A phenylalanine on a beta strand, with a valine and a glutamate nearby, marks the binding site on the target, an acyl dehydratase from Alphaproteobacteria.

Target sequence: MEAPVYFEELVVGASFLSEEVTVDHEEMLAYNRRNDPWPFHVDEASAARNPYGSLIASGGYTITLMYRLGHQIYNVPGRRWAVLGASEWHLKFPAPVRSGDRVRLRITIKDKRDSSRPQRGHFDLLYELLNQDDKVALSVLVAGLIERRPPA

Starting minibinder, 81 residues: MTVRVLDADFALDERGRAVRKIPGAKVYIVRLEVSSDPRGVYGDAKYELKATLRSGLAYFFPIDEAQYEALKRLIAEAARR

The predicted pose of the binder on its target:
Amino acid sequence: MEAPVYFEELVVGASFLSEEVTVDHEEMLAYNRRNDPWPFHVDEASAARNPYGSLIASGGYTITLMYRLGHQIYNVPGRRWAVLGASEWHLKFPAPVRSGDRVRLRITIKDKRDSSRPQRGHFDLLYELLNQDDKVALSVLVAGLIERRPPA
Amino acid sequence: MTVRVLDADFALDERGRAVRKIPGAKVYIVRLEVSSDPRGVYGDAKYELKATLRSGLAYFFPIDEAQYEALKRLIAEAARR
Repeated sequence: MEAPVYFEELVVGASFLSEEVTVDHEEMLAYNRRNDPWPFHVDEASAARNPYGSLIASGGYTITLMYRLGHQIYNVPGRRWAVLGASEWHLKFPAPVRSGDRVRLRITIKDKRDSSRPQRGHFDLLYELLNQDDKVALSVLVAGLIERRPPA
Repeated sequence: MTVRVLDADFALDERGRAVRKIPGAKVYIVRLEVSSDPRGVYGDAKYELKATLRSGLAYFFPIDEAQYEALKRLIAEAARR
């Protein structure tokens, strides 16, 4: 018998870690071309003239990697978090993401608070996408709602 | 023996099994692991606890040296049954 992860199971200060993924060159470029086709995302000569010196992932693609890895933590059958939704994101992009980078996601519970509704609670989660050098490539503070454990 | 890490209480039940106590319940831990030089998970932390639940969910906690030593004793006791 499997039960969701509820508000009561969250421990402020605890973290969770995904598996690692390698950034696929063709996947990154396909995203960049379709969704965010700045010259420095799609043309190597243009990217070489930019401060980063080579093609980098769109910020949007970097967010999709974060989402993909997050589902390894909070959306696995038998241990799904009873999340109702998110209301705010605060994003920072401290370092670029490039093809061949190896990234993993760390989620840290920064805070949790009671809600005026007794069946739910508020949380603040910090998402950090870490590269192979353990540098943060994406940081997202997520505010949202989670269910409380139902009465017997 | 109970070892508190952040807001989580870790102990052994009457049969020597590792549990995390929460109000009105016990959450059974299938694996407790401590490390004295964790790779980058907490930046400045020298010690780390990994607690894996029956569901497969693994919590990572920063811990200090006293907690590290107490958890080592708790883990050793659980292994003896």

All structures here are computed, and every outcome comes from a predicted interface score, not a measurement. Each design makes one change to the parent sequence, the best binder so far, and is compared with it.

## Design 1: L6F

Problem: Binder Leu6, in a loop, rests against target Val11 and Gly13. How does L6F fare?

Solution: It is inferior by the score, with no reliable pose. The aromatic ring may be too bulky here.

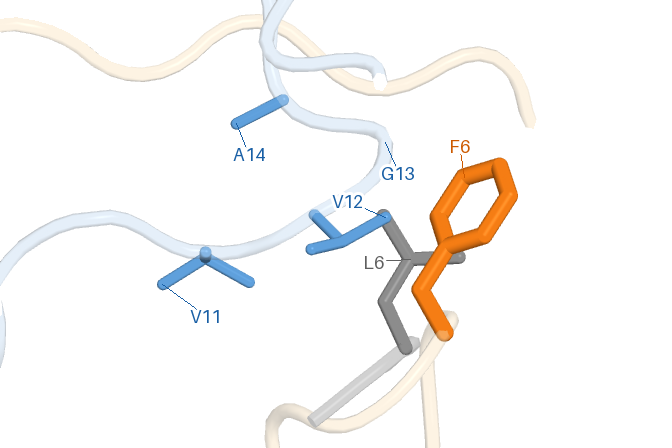
L6F, with the old side chain gray, the new one orange, and target Val11, Val12, Gly13 and Ala14 blue. Only one of the repeated predictions is pictured each time, with dashes for its possible hydrogen bonds; the discussion ignores those that don't recur across predictions.

## Design 2: A58T

Problem: Binder Ala58, on a strand, grazes target Ser15 and Phe16. What does A58T do?

Solution: The design is inferior by the score and cannot be placed confidently. A branched side chain may crowd the neighboring strands.

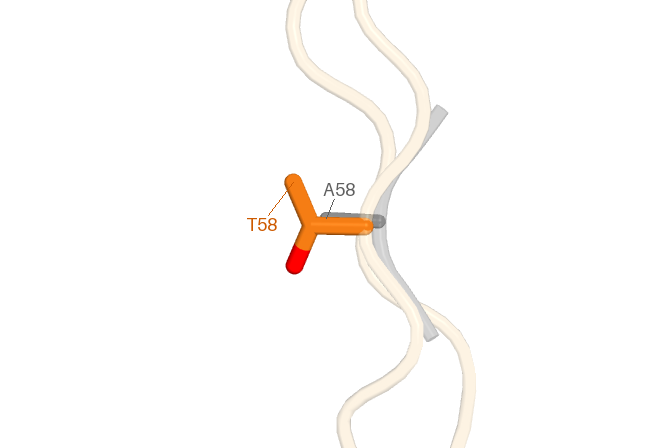
A58T, with no target residue close enough to draw.

## Design 3: D7P

Problem: D7P replaces a binder loop aspartate that brushes target Val11. What follows?

Solution: By the score it is inferior, and its pose is uncertain. Proline restricts the backbone and may distort this loop.

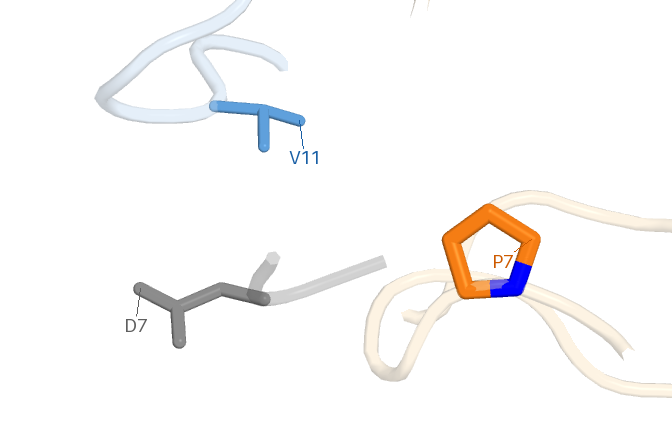
D7P laid onto the parent's pose, beside target Val11.

## Design 4: S55R

Problem: Binder Ser55, in a loop, lies against target Arg79. How does S55R compare?

Solution: It is inferior by the score, and no dependable pose emerges. Repulsion between the arginines is a plausible cause.

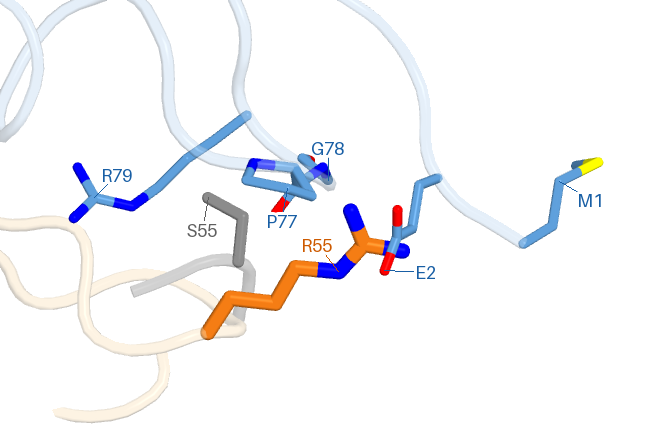
S55R laid onto the parent's pose, near target Glu2, Gly78 and Arg79.

## Design 5: F61W

Problem: Binder Phe61, on a strand, covers target Val11 and Ala14. What comes of F61W?

Solution: Tryptophan proves inferior by the score, leaving the placement unsure. Its larger ring probably fits this nonpolar patch poorly.

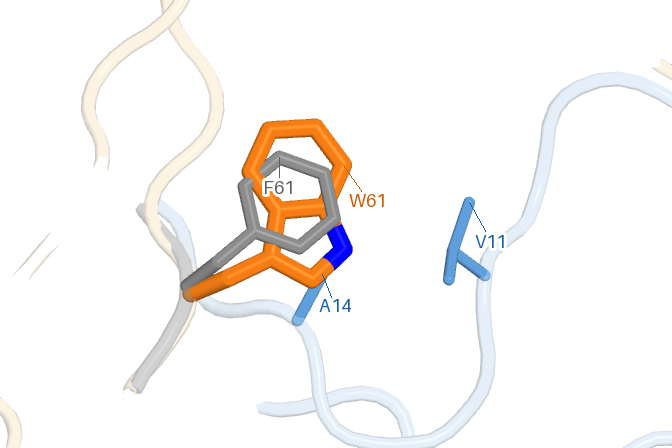
F61W laid onto the parent's pose, with target Val11 and Ala14.

## Design 6: L57Y

Problem: L57Y changes a binder strand leucine touching target Phe16 and Arg79. What is the outcome?

Solution: The design is inferior by the score and lacks a trustworthy pose. Tyrosine may be too long or polar for the space.

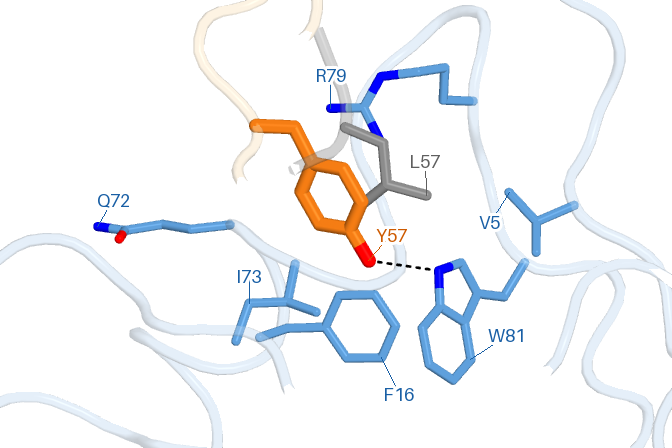
L57Y among target Phe16, Ile73, Arg79 and Trp81.

## Design 7: L6A

Problem: L6A shortens the binder loop leucine that meets target Val11 and Gly13. How does it do?

Solution: Alanine is inferior by the score, with an uncertain pose. Since larger and smaller replacements both lose, leucine's size and shape seem to matter.

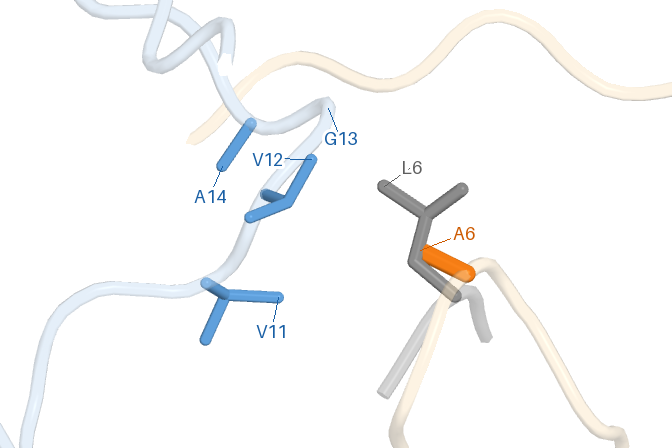
L6A beside target Val11, Gly13 and Ala14.

## Design 8: A58P

Problem: Binder Ala58 lightly touches target Ser15 and Phe16 from its strand. What about A58P?

Solution: It is inferior by the score, without a convincing placement. Proline may disrupt the strand, and with threonine also losing, this spot appears to suit a small, plain residue.

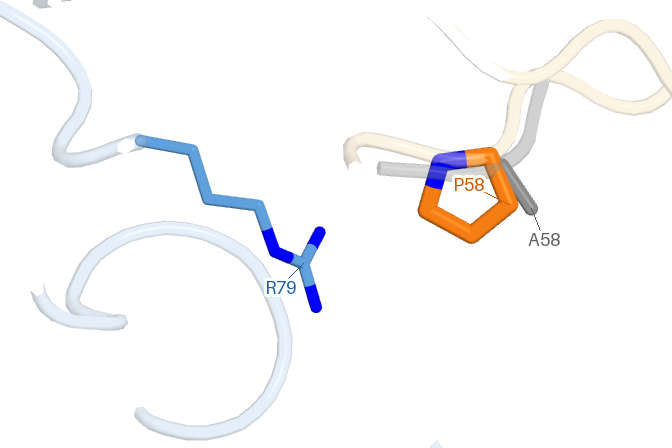
A58P with target Arg79.

## Design 9: Y42P

Problem: Binder Tyr42, in a loop, hydrogen-bonds to the backbone of target Ser15. How does Y42P fare?

Solution: It is far superior by the score and becomes the parent sequence. Pro42 sits against target Arg106, and the backbone of binder Gly40 now hydrogen-bonds to target Ser15. Proline may hold the loop in a shape that fits the target's strands.

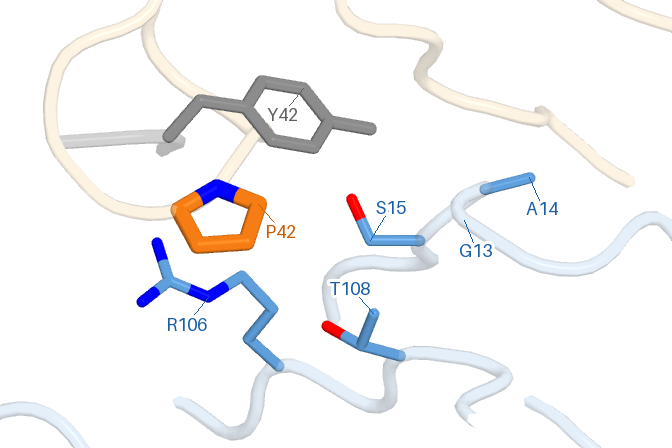
Y42P near target Ser15, Arg106 and Thr108.

## Design 10: R73E

Problem: Binder Arg73, on the helix, makes no lasting target contact. What does the charge reversal R73E do?

Solution: The result is inferior by the score. Glu73 also stays out of contact. Binder Leu57 gains target Ile73, binder Ser55 loses target Arg79, and binder Tyr59 shifts its hydrogen bond from target Glu9's backbone to its side chain. These shifts offer no clear explanation.

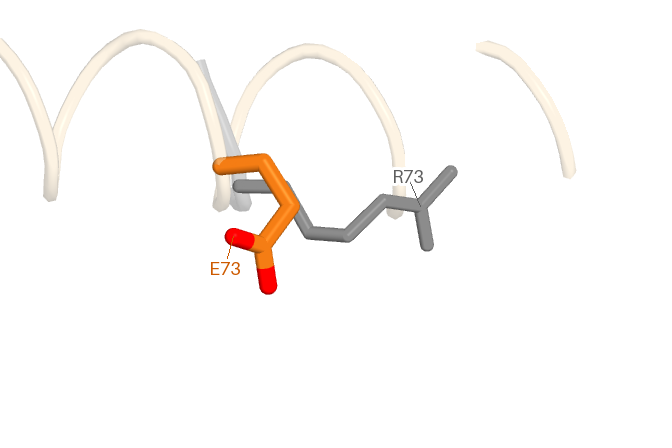
R73E, with no target residue within drawing range.

## Design 11: K26P

Problem: K26P replaces a binder loop lysine that has no stable target contact. How does it compare?

Solution: By the score, it is inferior. Pro26 finds no partner either, so the contacts do not explain the loss.

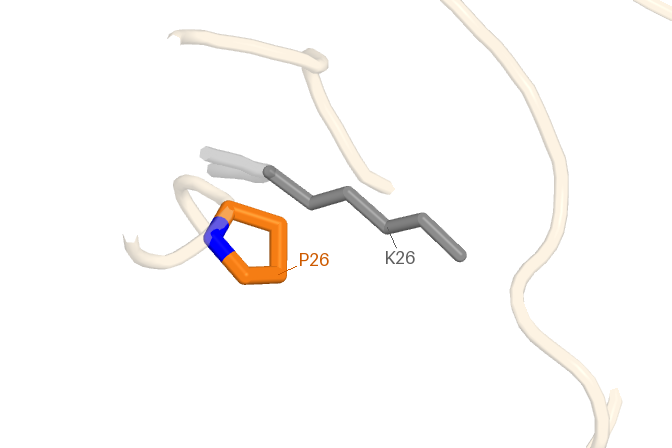
K26P, with no target residue near enough to show.

## Design 12: Y59D

Problem: Binder Tyr59, on a strand, leans on target Phe16 and hydrogen-bonds to target Glu9's backbone. What follows from Y59D?

Solution: The design is far inferior by the score, with no reliable pose. Aspartate is probably too short for either role, and it brings negative charge near a glutamate.

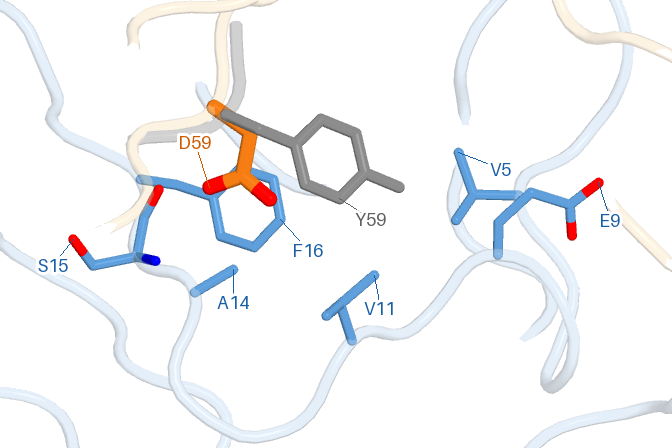
Y59D laid onto the parent's pose, with target Glu9, Val11 and Phe16.

## Design 13: Y59H

Problem: Y59H swaps the same binder tyrosine, spanning target Glu9 and Phe16, for histidine. What happens?

Solution: Histidine is far inferior by the score, and the placement is doubtful. Its smaller, more polar ring likely cannot bridge both partners.

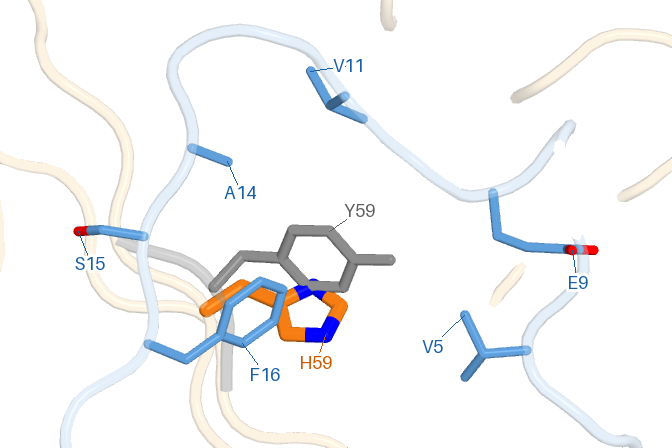
Y59H near target Glu9, Val11 and Phe16.

## Design 14: R20M

Problem: Binder Arg20, on a strand, lies against target Glu9 and hydrogen-bonds to its backbone. What does R20M do?

Solution: Far superior by the score, it joins Y42P in the parent sequence. Met20 has no persistent target contact, but binder Ile22 now meets target Val11 and binder Ala25 meets target Glu9. Removing arginine may let the adjoining loop settle onto the target.

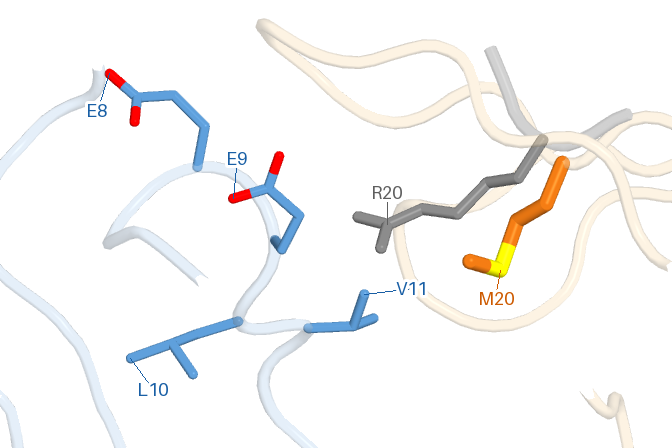
R20M with target Glu8, Glu9, Leu10 and Val11.

## Design 15: Y59L

Problem: Y59L puts leucine in place of the binder strand tyrosine that contacts target Phe16 and Glu9. How does it fare?

Solution: It is far inferior by the score. Leu59 still touches Phe16 but cannot hydrogen-bond to Glu9. Binder Leu57 gains target Ile73, and binder Ser55 loses target Arg79. Together, the replacements suggest that this position needs tyrosine's combination of a ring and a far-reaching hydroxyl.

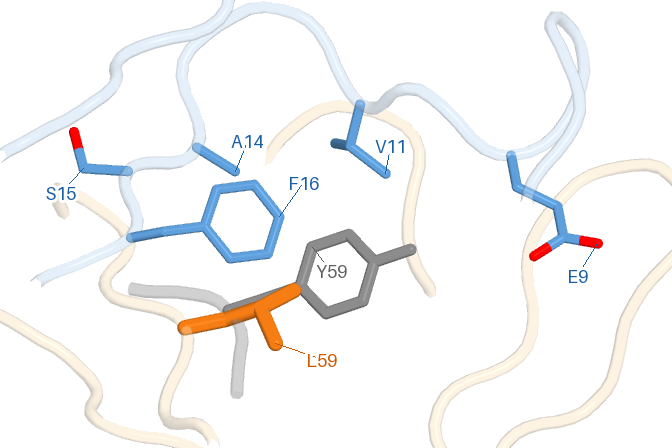
Y59L beside target Glu9, Ser15 and Phe16.

## Design 16: A11S

Problem: Binder Ala11, on a strand, has no regular target partner. What comes of A11S?

Solution: The design is about level by the score, and the change is not kept. Ser11 also lacks a partner, which probably explains the indifference.

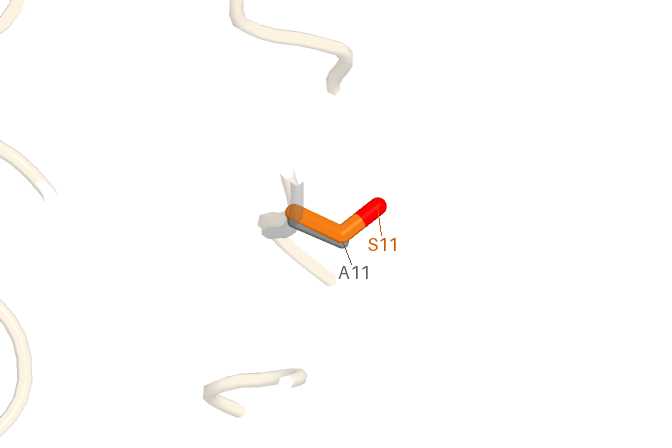
A11S, with no target residue close enough to appear.

## Design 17: K26P

Problem: Binder Lys26 still makes no lasting target contact from its loop. How does K26P do in a parent sequence that now carries R20M?

Solution: This time it is superior by the score and is carried forward. Pro26 rests on target Arg149. Binder Tyr28 now lies against target Glu9 and hydrogen-bonds to both Glu9 and Arg149, while binder Ile22 leaves Glu9. Only R20M distinguishes this from design 11, so it may position the loop where proline's stiffness helps.

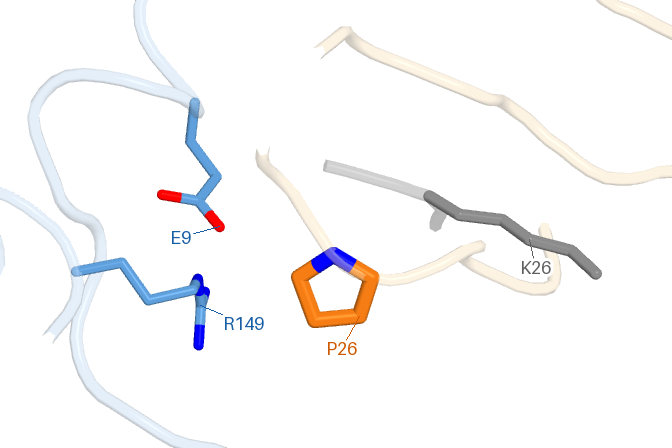
K26P with target Glu9 and Arg149.

## Design 18: G56F

Problem: Binder Gly56, on a strand, just reaches target Arg79. What is the effect of G56F?

Solution: Phenylalanine is inferior by the score and forms no steady contact. Binder Ser55 loses its backbone hydrogen bond to Arg79, although binder Leu57 gains contact with that arginine and binder Gly40 bonds to target Ser15. Glycine may permit a backbone shape that supports the lost bond.

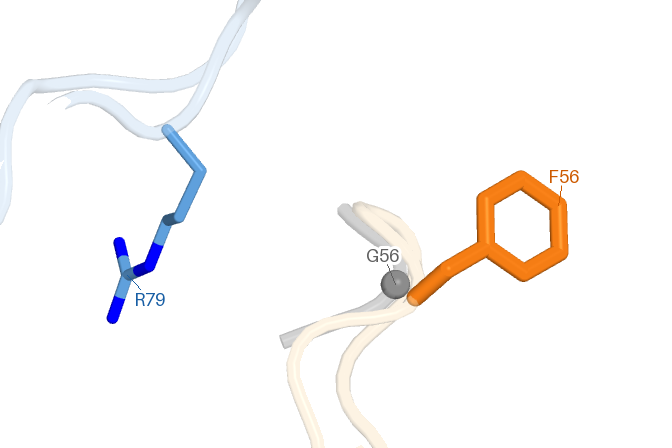
G56F beside target Arg79.

## Design 19: P26W

Problem: P26W replaces the binder loop proline resting on target Arg149. How does it compare?

Solution: It is inferior by the score, and Trp26 holds no target contact. Binder Ile22 moves from target Val11 to Glu9, binder Ala25 leaves Glu9, and binder Tyr28 loses its hydrogen bond there, though binder Gly40 gains one to target Ser15. Without proline, the loop probably rearranges.

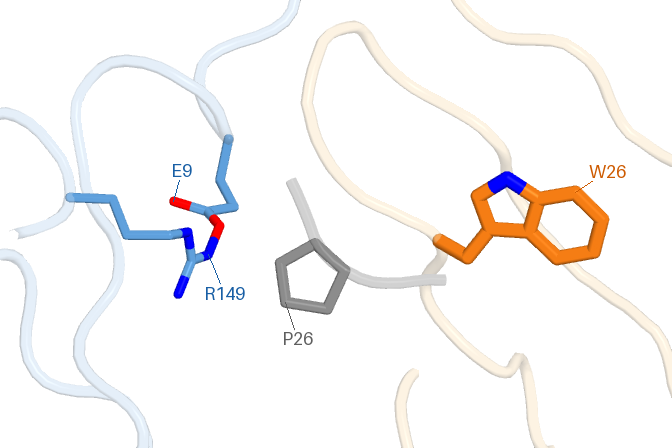
P26W near target Glu9 and Arg149.

## What the target wants

The best binder is design 17, Y42P/R20M/K26P, which is far superior to the start by the score and has a confidently predicted interface.

Final sequence: MTVRVLDADFALDERGRAVMKIPGAPVYIVRLEVSSDPRGVPGDAKYELKATLRSGLAYFFPIDEAQYEALKRLIAEAARR

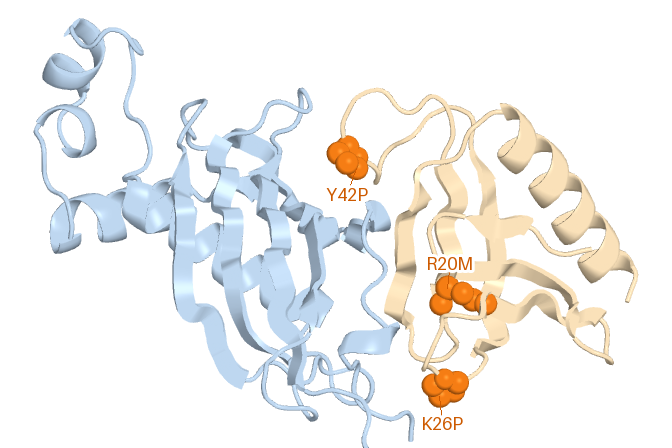
The final complex, with the target pale blue, the binder pale orange, and the side chains changed by Y42P/R20M/K26P as orange spheres.

The predictions favor a binder strand that pairs with the target's, through a backbone hydrogen bond from binder Phe60 to target Ser15. Beside it, binder Tyr59 links target Phe16 to the backbone of target Glu9, and aspartate, histidine and leucine all fall far short. Nonpolar side chains of matched size surround this core: binder Leu6 and Phe61 on target Val11 and Ala14, and binder Leu57 on target Phe16.

At the edges, the predictions favor binder Pro42 against target Arg106, and methionine over arginine at binder position 20. With that methionine present, they also favor binder Pro26 against target Arg149, with binder Tyr28 bonding to target Glu9 and Arg149.

In the binder, they disfavor larger rings at positions 6, 57 and 61, alanine at 6, added bulk at Ser55, Gly56 and Ala58, proline at 7 or 58, and glutamate at 73.